# Fitting a minibinder to the helical surface of a methyltransferase

The surface covered here is a mostly helical patch on a type 11 methyltransferase from Cyanobacteriota. Aromatic and aliphatic side chains form a greasy strip, bordered by positively charged lysines and arginines.

The target sequence: MEYEYQKKDAEYFQNVRQEMLDFIPFSSKTILDVGCGGGNFGKYLKEERNVEVWGVELDKDAASIAAQKLDKVICAAFTNSLDLPKSNFDCIVFNDVLEHMVDPYSALVYAKEILNKQGVVVASIPNVRYFDNIWNLLVKKNWEYSDWGILDKTHLRFFTKRSIISTFENLGYYVECIESINPLEKIHPRLVKRFNFLNIILLNKIEDMRYLQFAVVARPKN

The starting minibinder, 63 residues long: FVEDILDDDDPEDDPFADFVIAIASHQIREIEASGDTSEEARKRLARYREALPAFEDWRRRRQ

A model of the two together, with the target as the first chain:
């Protein structure tokens, strides 16, 4: 019972990213939700804004559920082999998706082809430097994959704030915004006093480690 | 001070305190060896000199 409750809470945070609404430009009318799951975020977008939302989802059961909520759903991996309309989307969303891909780089290159001239990519990406994770690695000398969090066993790529920026820039994007989201106070409040004191004695050099994730808004150059 | 940060009943605070002791000890040595007398260095030194014995006393009580 307690395990099921905790797992359901973690899945809730992963399935619904309401805080990401603020990063999507108000001018966006046609949105692609990559890794849309059961369509909960896209449904939330449609309820909050007058927008058309498409989804791409690999899992057949989730895609079937999403098709009841979204304007169009494609059950497939997001790759350049998809026949998505070129220059069609105002915004492409990657909520907690890029870390699950073997090749997120090709996915971001393909995204440029299907974005409108003024379009953006909006992504939420886990922070490998998150304090709980680094504490576990450096102090507890441990690196164990689990069913949730930074070391979710389905994660294939790990990012820092710096490597997120360089990844997008090297792929021909301009990073308009990168914000820290989901702070330690929300996720692991028991660690807050320990983190704050350590951050002070390290001259505030580890402030980035406070946050579980980053929200990124990136626009294709040229 | 220390009691606001550390929990006598949390065994993970033992290695945390050891980490703070190591940092503070190292930083005191570096500042003293450098001869830096700037206001910034003096403020840092004061903070480390307060933290080090407080965390050492806390660790000692847990023997």
């Amino acid at each position: 019972m307690e395990y099921e409750y905790q797992k359901k809470d973690a899945e809730y945070f992963q399935n619904v990213r309401q805080e990401m609404l603020d990063f999507i430009p108000f001018s966006s009318k046609t949105i692609l939700d990559v890794g849309c799951g059961g369509g909960n975020f896209g449904k939330y977008l449609k309820e909050e804004r007058n927008v058309e939302v498409w989804g791409v989802e690999l899992d057949k059961d989730a895609a079937s559920i999403a098709a009841q909520k979204l304007d169009k759903v494609i059950c497939a991996a997001f790759t350049n082999s998809l026949d998505l309309p070129k220059s069609n989307f105002d915004c492409i969303v990657f909520n907690d998706v890029l870390e699950h891909m073997v090749d997120p780089y090709s996915a971001l290159v393909y995204a440029k082809e299907i974005l409108n001239k003024q379009g953006v990519v909006v992504a939420s990406i886990p922070n490998v430097r998150y304090f709980d994770n680094i504490w576990n690695l450096l102090v507890k000398k441990n690196w164990e994959y689990s069913d949730w969090g930074i070391l979710d066993k389905t994660h294939l790529r790990f990012f820092t704030k710096r490597s997120i920026i360089s990844t997008f820039e090297n792929l021909g994007y301009y990073v308009e915004c990168i914000e820290s989201i989901n702070p330690l106070e929300k996720i692991h409040p028991r660690l807050v006093k320990r983190f704050n004191f350590l951050n002070i004695i390290l001259l505030n050099k580890i402030e980035d480690m406070r946050y579980l994730q980053f929200a990124v808004v990136a626009r294709p150059k040229n | 001070f220390v009691e606001d940060i550390l929990d006598d009943d949390d065994p993970e605070d033992d290695p945390f305190a050891d980490f703070v002791i190591a940092i503070a000890s190292h930083q005191i040595r570096e500042i003293e060896a450098s001869g830096d007398t700037s206001e910034e260095a003096r403020k840092r030194l004061a903070r480390y000199r307060e933290a080090l014995p407080a965390f050492e006393d806390w660790r000692r009580r847990r023997q």

Each trial mutates the working design, the best variant so far. All structures and outcomes are computed rather than measured, so real binding may differ.

## Trial 1: D13Q, F16Q, V20W

In the binder's first helix, D13Q removes a salt bridge to target R194, F16Q replaces a ring lying against target W135, R194 and L198, and V20W enlarges a side chain touching target F197 and I201.

The variant is a poorer predicted binder and cannot be placed reliably on the target. Lost charge, lost packing or crowding could each contribute.

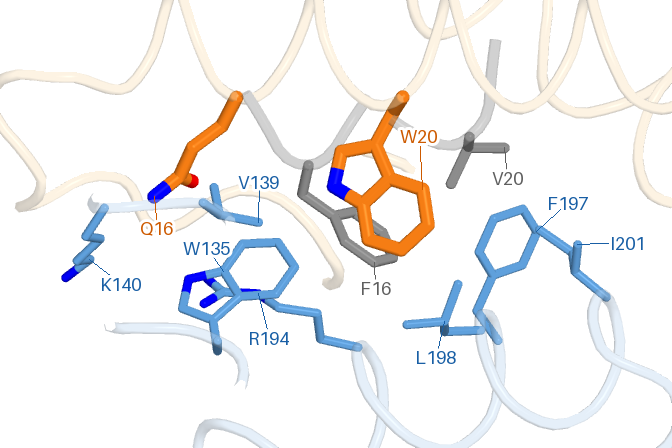
F16Q and V20W, with old side chains in gray, new ones in orange, and target residues including W135, R194 and F197 in blue. Dashes in these pictures mark polar contacts in a single prediction; the discussion ignores those that don't recur across predictions.

## Trial 2: E12A, F16I, I23M

E12A removes salt bridges to target K140 and R194, F16I replaces the ring beside target W135, and I23M alters a contact with target I201 and L202.

Together they are predicted to impair binding, and no dependable arrangement emerges. Both trials so far remove the ring at binder position 16, though neither isolates its role.

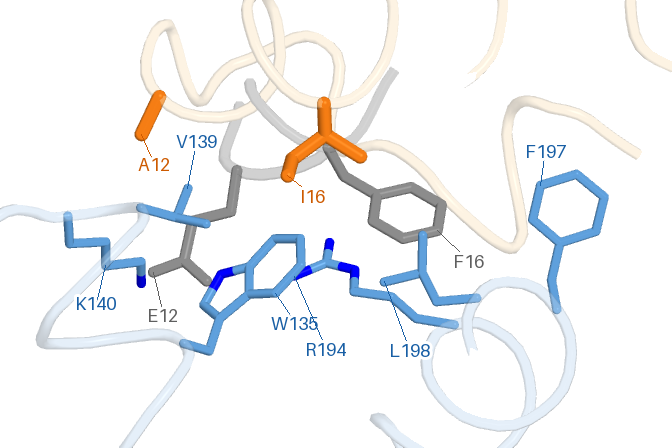
F16I and E12A near target W135, K140 and R194.

## Trial 3: F16Y

F16Y adds a hydroxyl to the binder ring that rests against target W135, R194 and L198.

This is a far better predicted binder and becomes the working design. The tyrosine stays against W135 and R194 and forms a hydrogen bond to the R194 backbone. That bond probably explains the gain: unlike a flexible side chain, a backbone offers a fixed partner that can hold the ring in place.

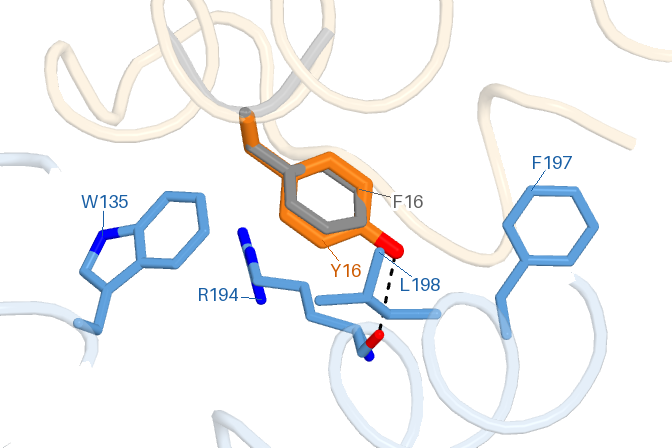
F16Y among target W135, R194, F197 and L198.

## Trial 4: F19W, V20L, A51G

F19W enlarges a ring touching target W135 and L198, and V20L lengthens a side chain against target F197 and I201. In the binder's second helix, A51G removes a methyl group that grazes F197.

The combination is computed to be strongly unfavorable, leaving the binder's position uncertain. The larger residues may not fit, and glycine may weaken the helix.

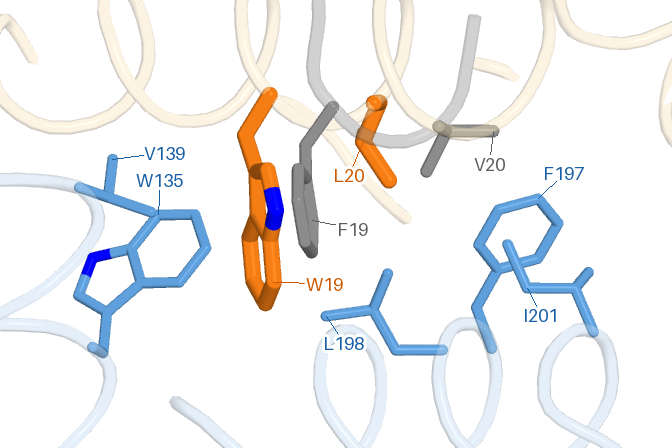
V20L and F19W beside target W135, F197, L198 and I201.

## Trial 5: D4E, R44L, Y48R

D4E changes a loop residue with a backbone hydrogen bond to target K193, and R44L alters a contact with target L203. Y48R replaces a tyrosine that leans on target I201 and hydrogen-bonds to its backbone.

The result is a poorer predicted binder. Binder E4 only brushes K193, L44 still meets L203, and R48 bonds to the backbones of target I200 and I201. However, binder V20 loses I201 and binder R47 loses I200, suggesting that new hydrogen bonds do not repay the lost packing.

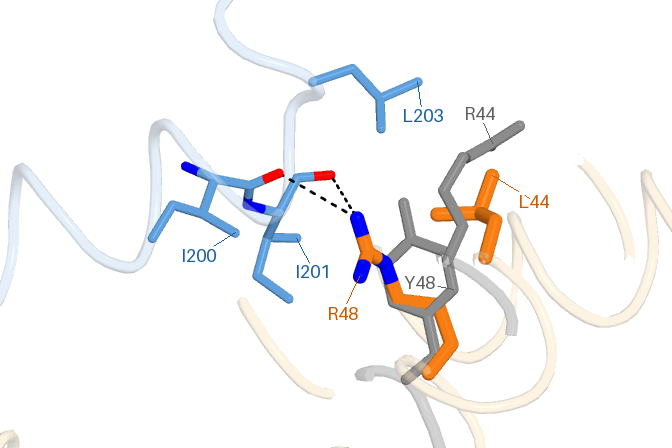
Y48R and R44L with target I200, I201 and L203.

## Trial 6: P11V, I23V, R47V

P11V replaces a loop proline with no lasting target contact. I23V shortens a side chain against target I201 and L202, and R47V shortens one against target I200.

These mutations are predicted to impair binding severely, and the complex is too uncertain to interpret. Valine may reach too little of the greasy strip, or the loop may need proline's stiffness.

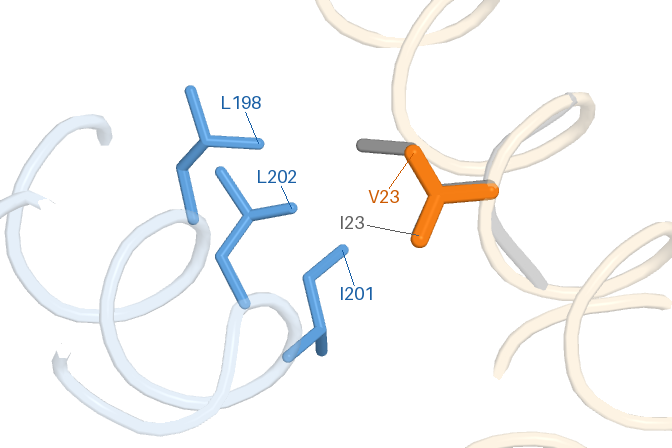
I23V, overlaid on the earlier design's pose, near target L198, I201 and L202.

## Trial 7: D13S

D13S puts a small, neutral side chain in place of the aspartate paired with target R194.

Predicted binding is essentially unchanged, so the working design keeps D13. Serine hydrogen-bonds to R194, and binder I5 gains a backbone hydrogen bond to it, while binder P15 loses target V139. This salt bridge seems replaceable by other polar contacts.

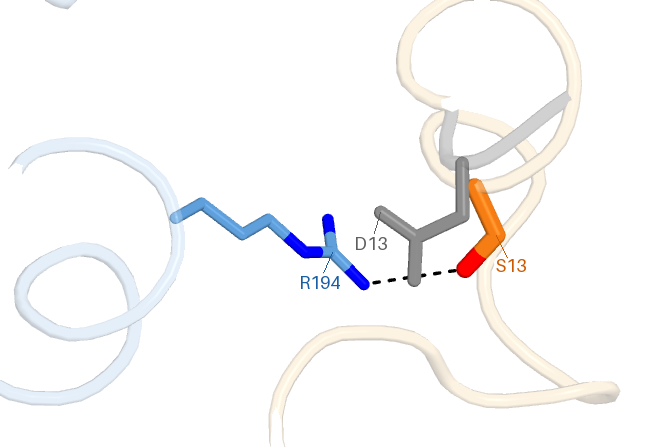
D13S next to target R194.

## Trial 8: A24L

A24L extends a first-helix alanine that makes no consistent contact with the target.

The mutation is computed to be about neutral and is not kept. Leucine reaches target I201, but the extra contact apparently adds little, perhaps because binder V20, I23 and Y48 already cover that residue.

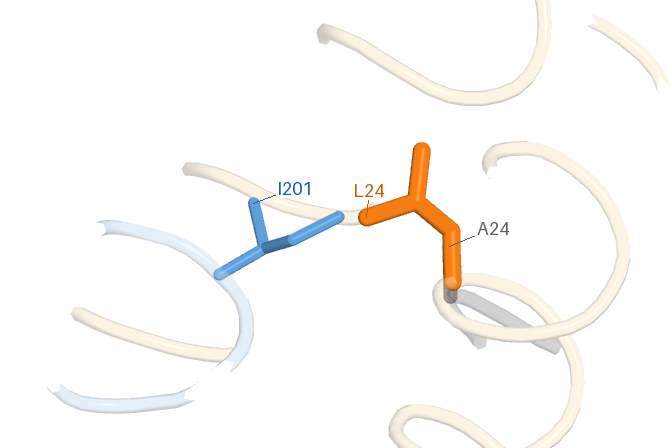
A24L beside target I201.

## Trial 9: I5L, E12K, F19Y

I5L reshapes a loop side chain lying on target R194 and F197. E12K reverses a charge paired with target K140, and F19Y adds a hydroxyl to the ring against target W135 and L198.

The variant is a much poorer predicted binder, with no trustworthy placement. Repulsion between the new lysine and K140 is plausible, although the other mutations may share the blame.

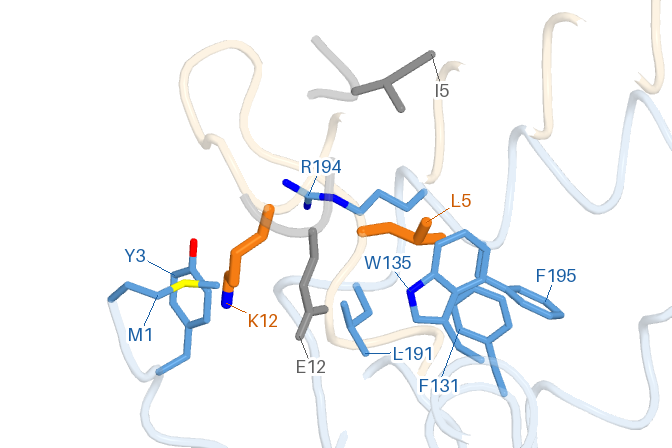
I5L and E12K, overlaid on the earlier design's pose, with target residues including W135, L191 and R194.

## Trial 10: E12D, A24L, Q27L

E12D shortens the acidic side chain paired with target K140. A24L and Q27L put leucines at first-helix positions that lack persistent target contacts.

This set is predicted to improve binding, and all three mutations enter the working design. Binder D12 keeps the K140 salt bridge and adds a hydrogen bond to target W135. Binder L24 meets target I201, while L27 skims I201 and L202.

Nearby packing shifts too: binder F19 takes over from P15 against target V139, and binder V20 and I23 lose I201. Since A24L alone is neutral, the gain probably involves the other mutations or their combination, with the W135 bond one candidate.

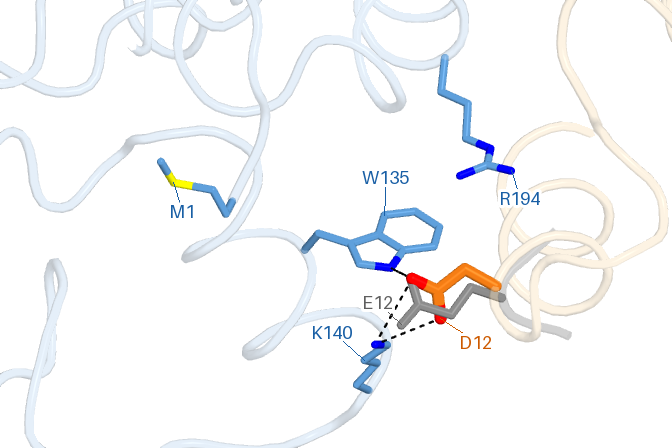
E12D with target W135, K140 and R194.

## Trial 11: D7Y

D7Y places an aromatic ring in the binder's loop, where aspartate only grazes target R194.

The change is computed to be unfavorable, even though tyrosine now rests against R194. The contacts do not explain this, but losing a negative charge near the target's arginines may matter.

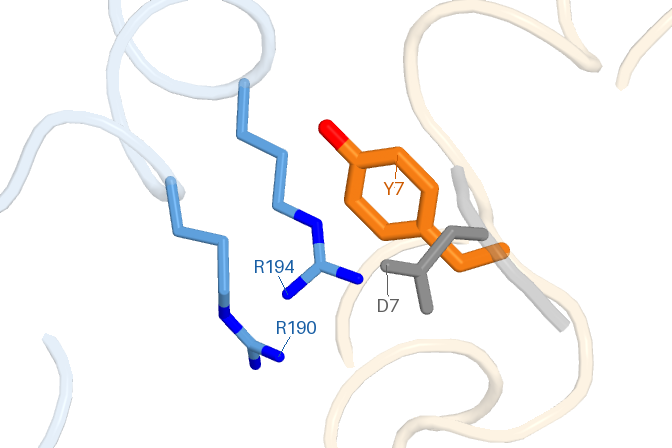
D7Y near target R190 and R194.

## Trial 12: I5E, P15V, Y16W

I5E puts a charge where isoleucine touches target R194 and F197. P15V replaces a proline lightly contacting target W135 and V139, and Y16W replaces the tyrosine bonded to the R194 backbone.

A far poorer predicted binder results. All three new residues touch the target, but tryptophan lacks the tyrosine's hydrogen bond. Binder D10 also loses its salt bridges to target R190 and R194, and binder F19 loses W135. Disruption around R194 is a likely cause, though no single mutation can be blamed.

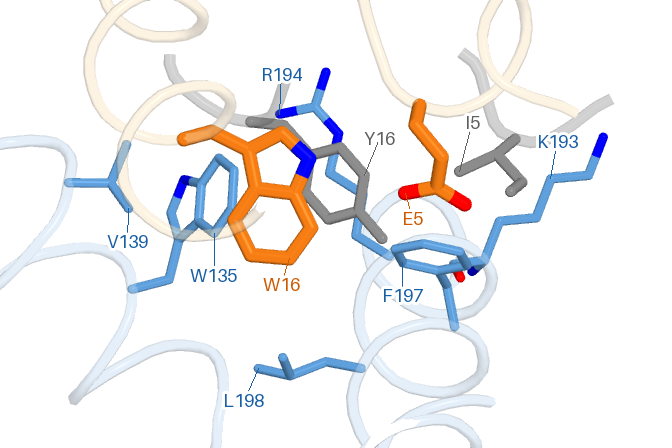
Y16W and I5E among target W135, K193, R194 and F197.

## Trial 13: A51E

A51E introduces a longer, charged side chain where alanine just reaches target F197.

The mutation is predicted to impair binding. Glutamate makes fuller contact with F197 and binder P15 regains target V139, but binder R47 loses target I200. A carboxylate probably sits poorly here, giving up water without gaining a charged partner.

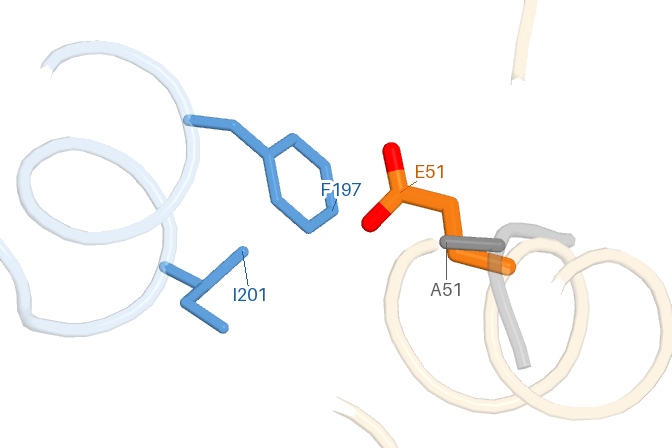
A51E beside target F197 and I201.

## Trial 14: D13W, L24V, F55M

D13W removes a salt bridge to target R194, L24V shortens a side chain against target I201, and F55M replaces a ring resting on target F197.

The set is computed to be highly unfavorable, and no reliable bound structure emerges. Thinner coverage of the greasy strip or tryptophan's bulk could be responsible.

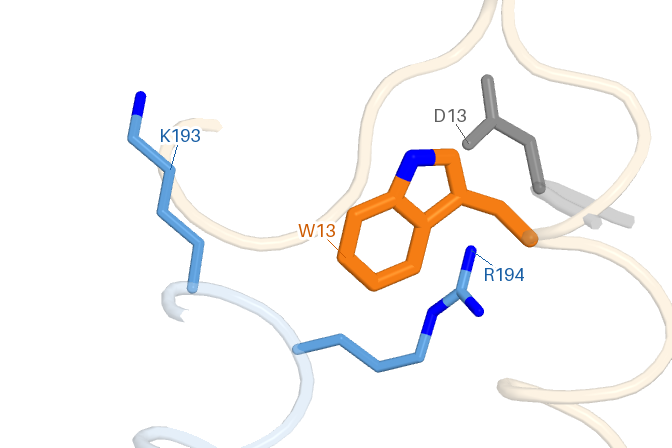
D13W near target K193 and R194.

## Trial 15: I5L, D13W, Y48D

I5L alters the loop contact with target R194 and F197, and D13W replaces an aspartate paired with R194. Y48D removes the tyrosine that holds target I201 through packing and a backbone hydrogen bond.

This variant is a much poorer predicted binder. Binder L5 touches target K193 and F197, W13 lies against R194 without a salt bridge, and D48 scarcely reaches I201. Binder I23 and R47 pick up contacts with I201, but these apparently cannot offset the combined losses.

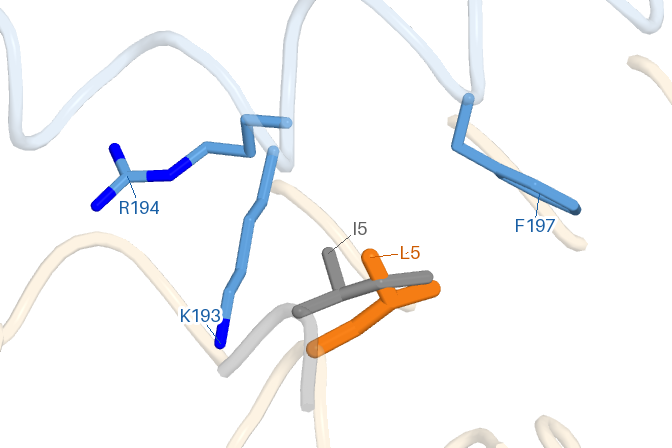
I5L with target K193, R194 and F197.

## The resulting design

The best design overall comes from trial 10 and carries E12D, F16Y, A24L and Q27L. It is a far better predicted binder than the start, with a confidently modelled interface.

Its sequence: FVEDILDDDDPDDDPYADFVIAILSHLIREIEASGDTSEEARKRLARYREALPAFEDWRRRRQ

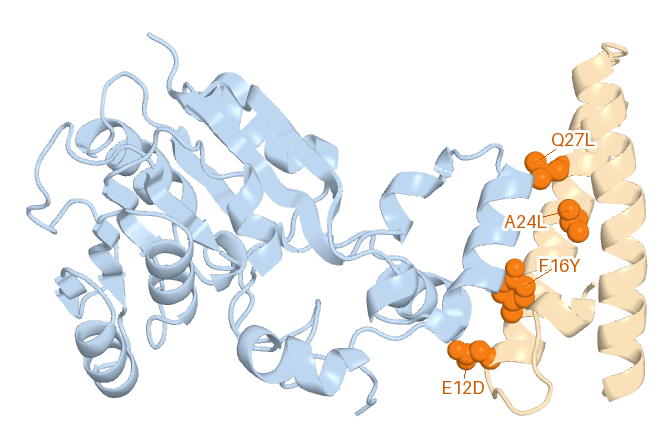
The final complex, with the target in pale blue, the binder in pale orange, and side chains that differ from the start as orange spheres.

## What this target wants from a binder

The predictions most clearly favor tyrosine at binder position 16, where it lies against target W135, R194 and L198 and hydrogen-bonds to the R194 backbone. Around it they favor acidic residues: binder D10 pairs with target R190 and R194, and binder D12 engages target K140 and W135. Position 13 accepts either aspartate or serine.

Along the greasy strip, the favored design supplies nonpolar surface. Binder F1, I5, V20 and F55 surround target F197, while binder F19 covers target W135, V139 and L198. Binder L24 and Y48 hold target I201, with Y48 also bonding to its backbone, and the long side chains of binder R44 and R47 reach target L203 and I200. Most of these positions change only in combination, if at all, so their individual preferences are less certain.

The predictions disfavor glutamate at binder position 51 and tyrosine at position 7. More tentatively, they argue against a positive charge at 12, extra bulk at 19 and 20, and replacing the tyrosines at 16 and 48.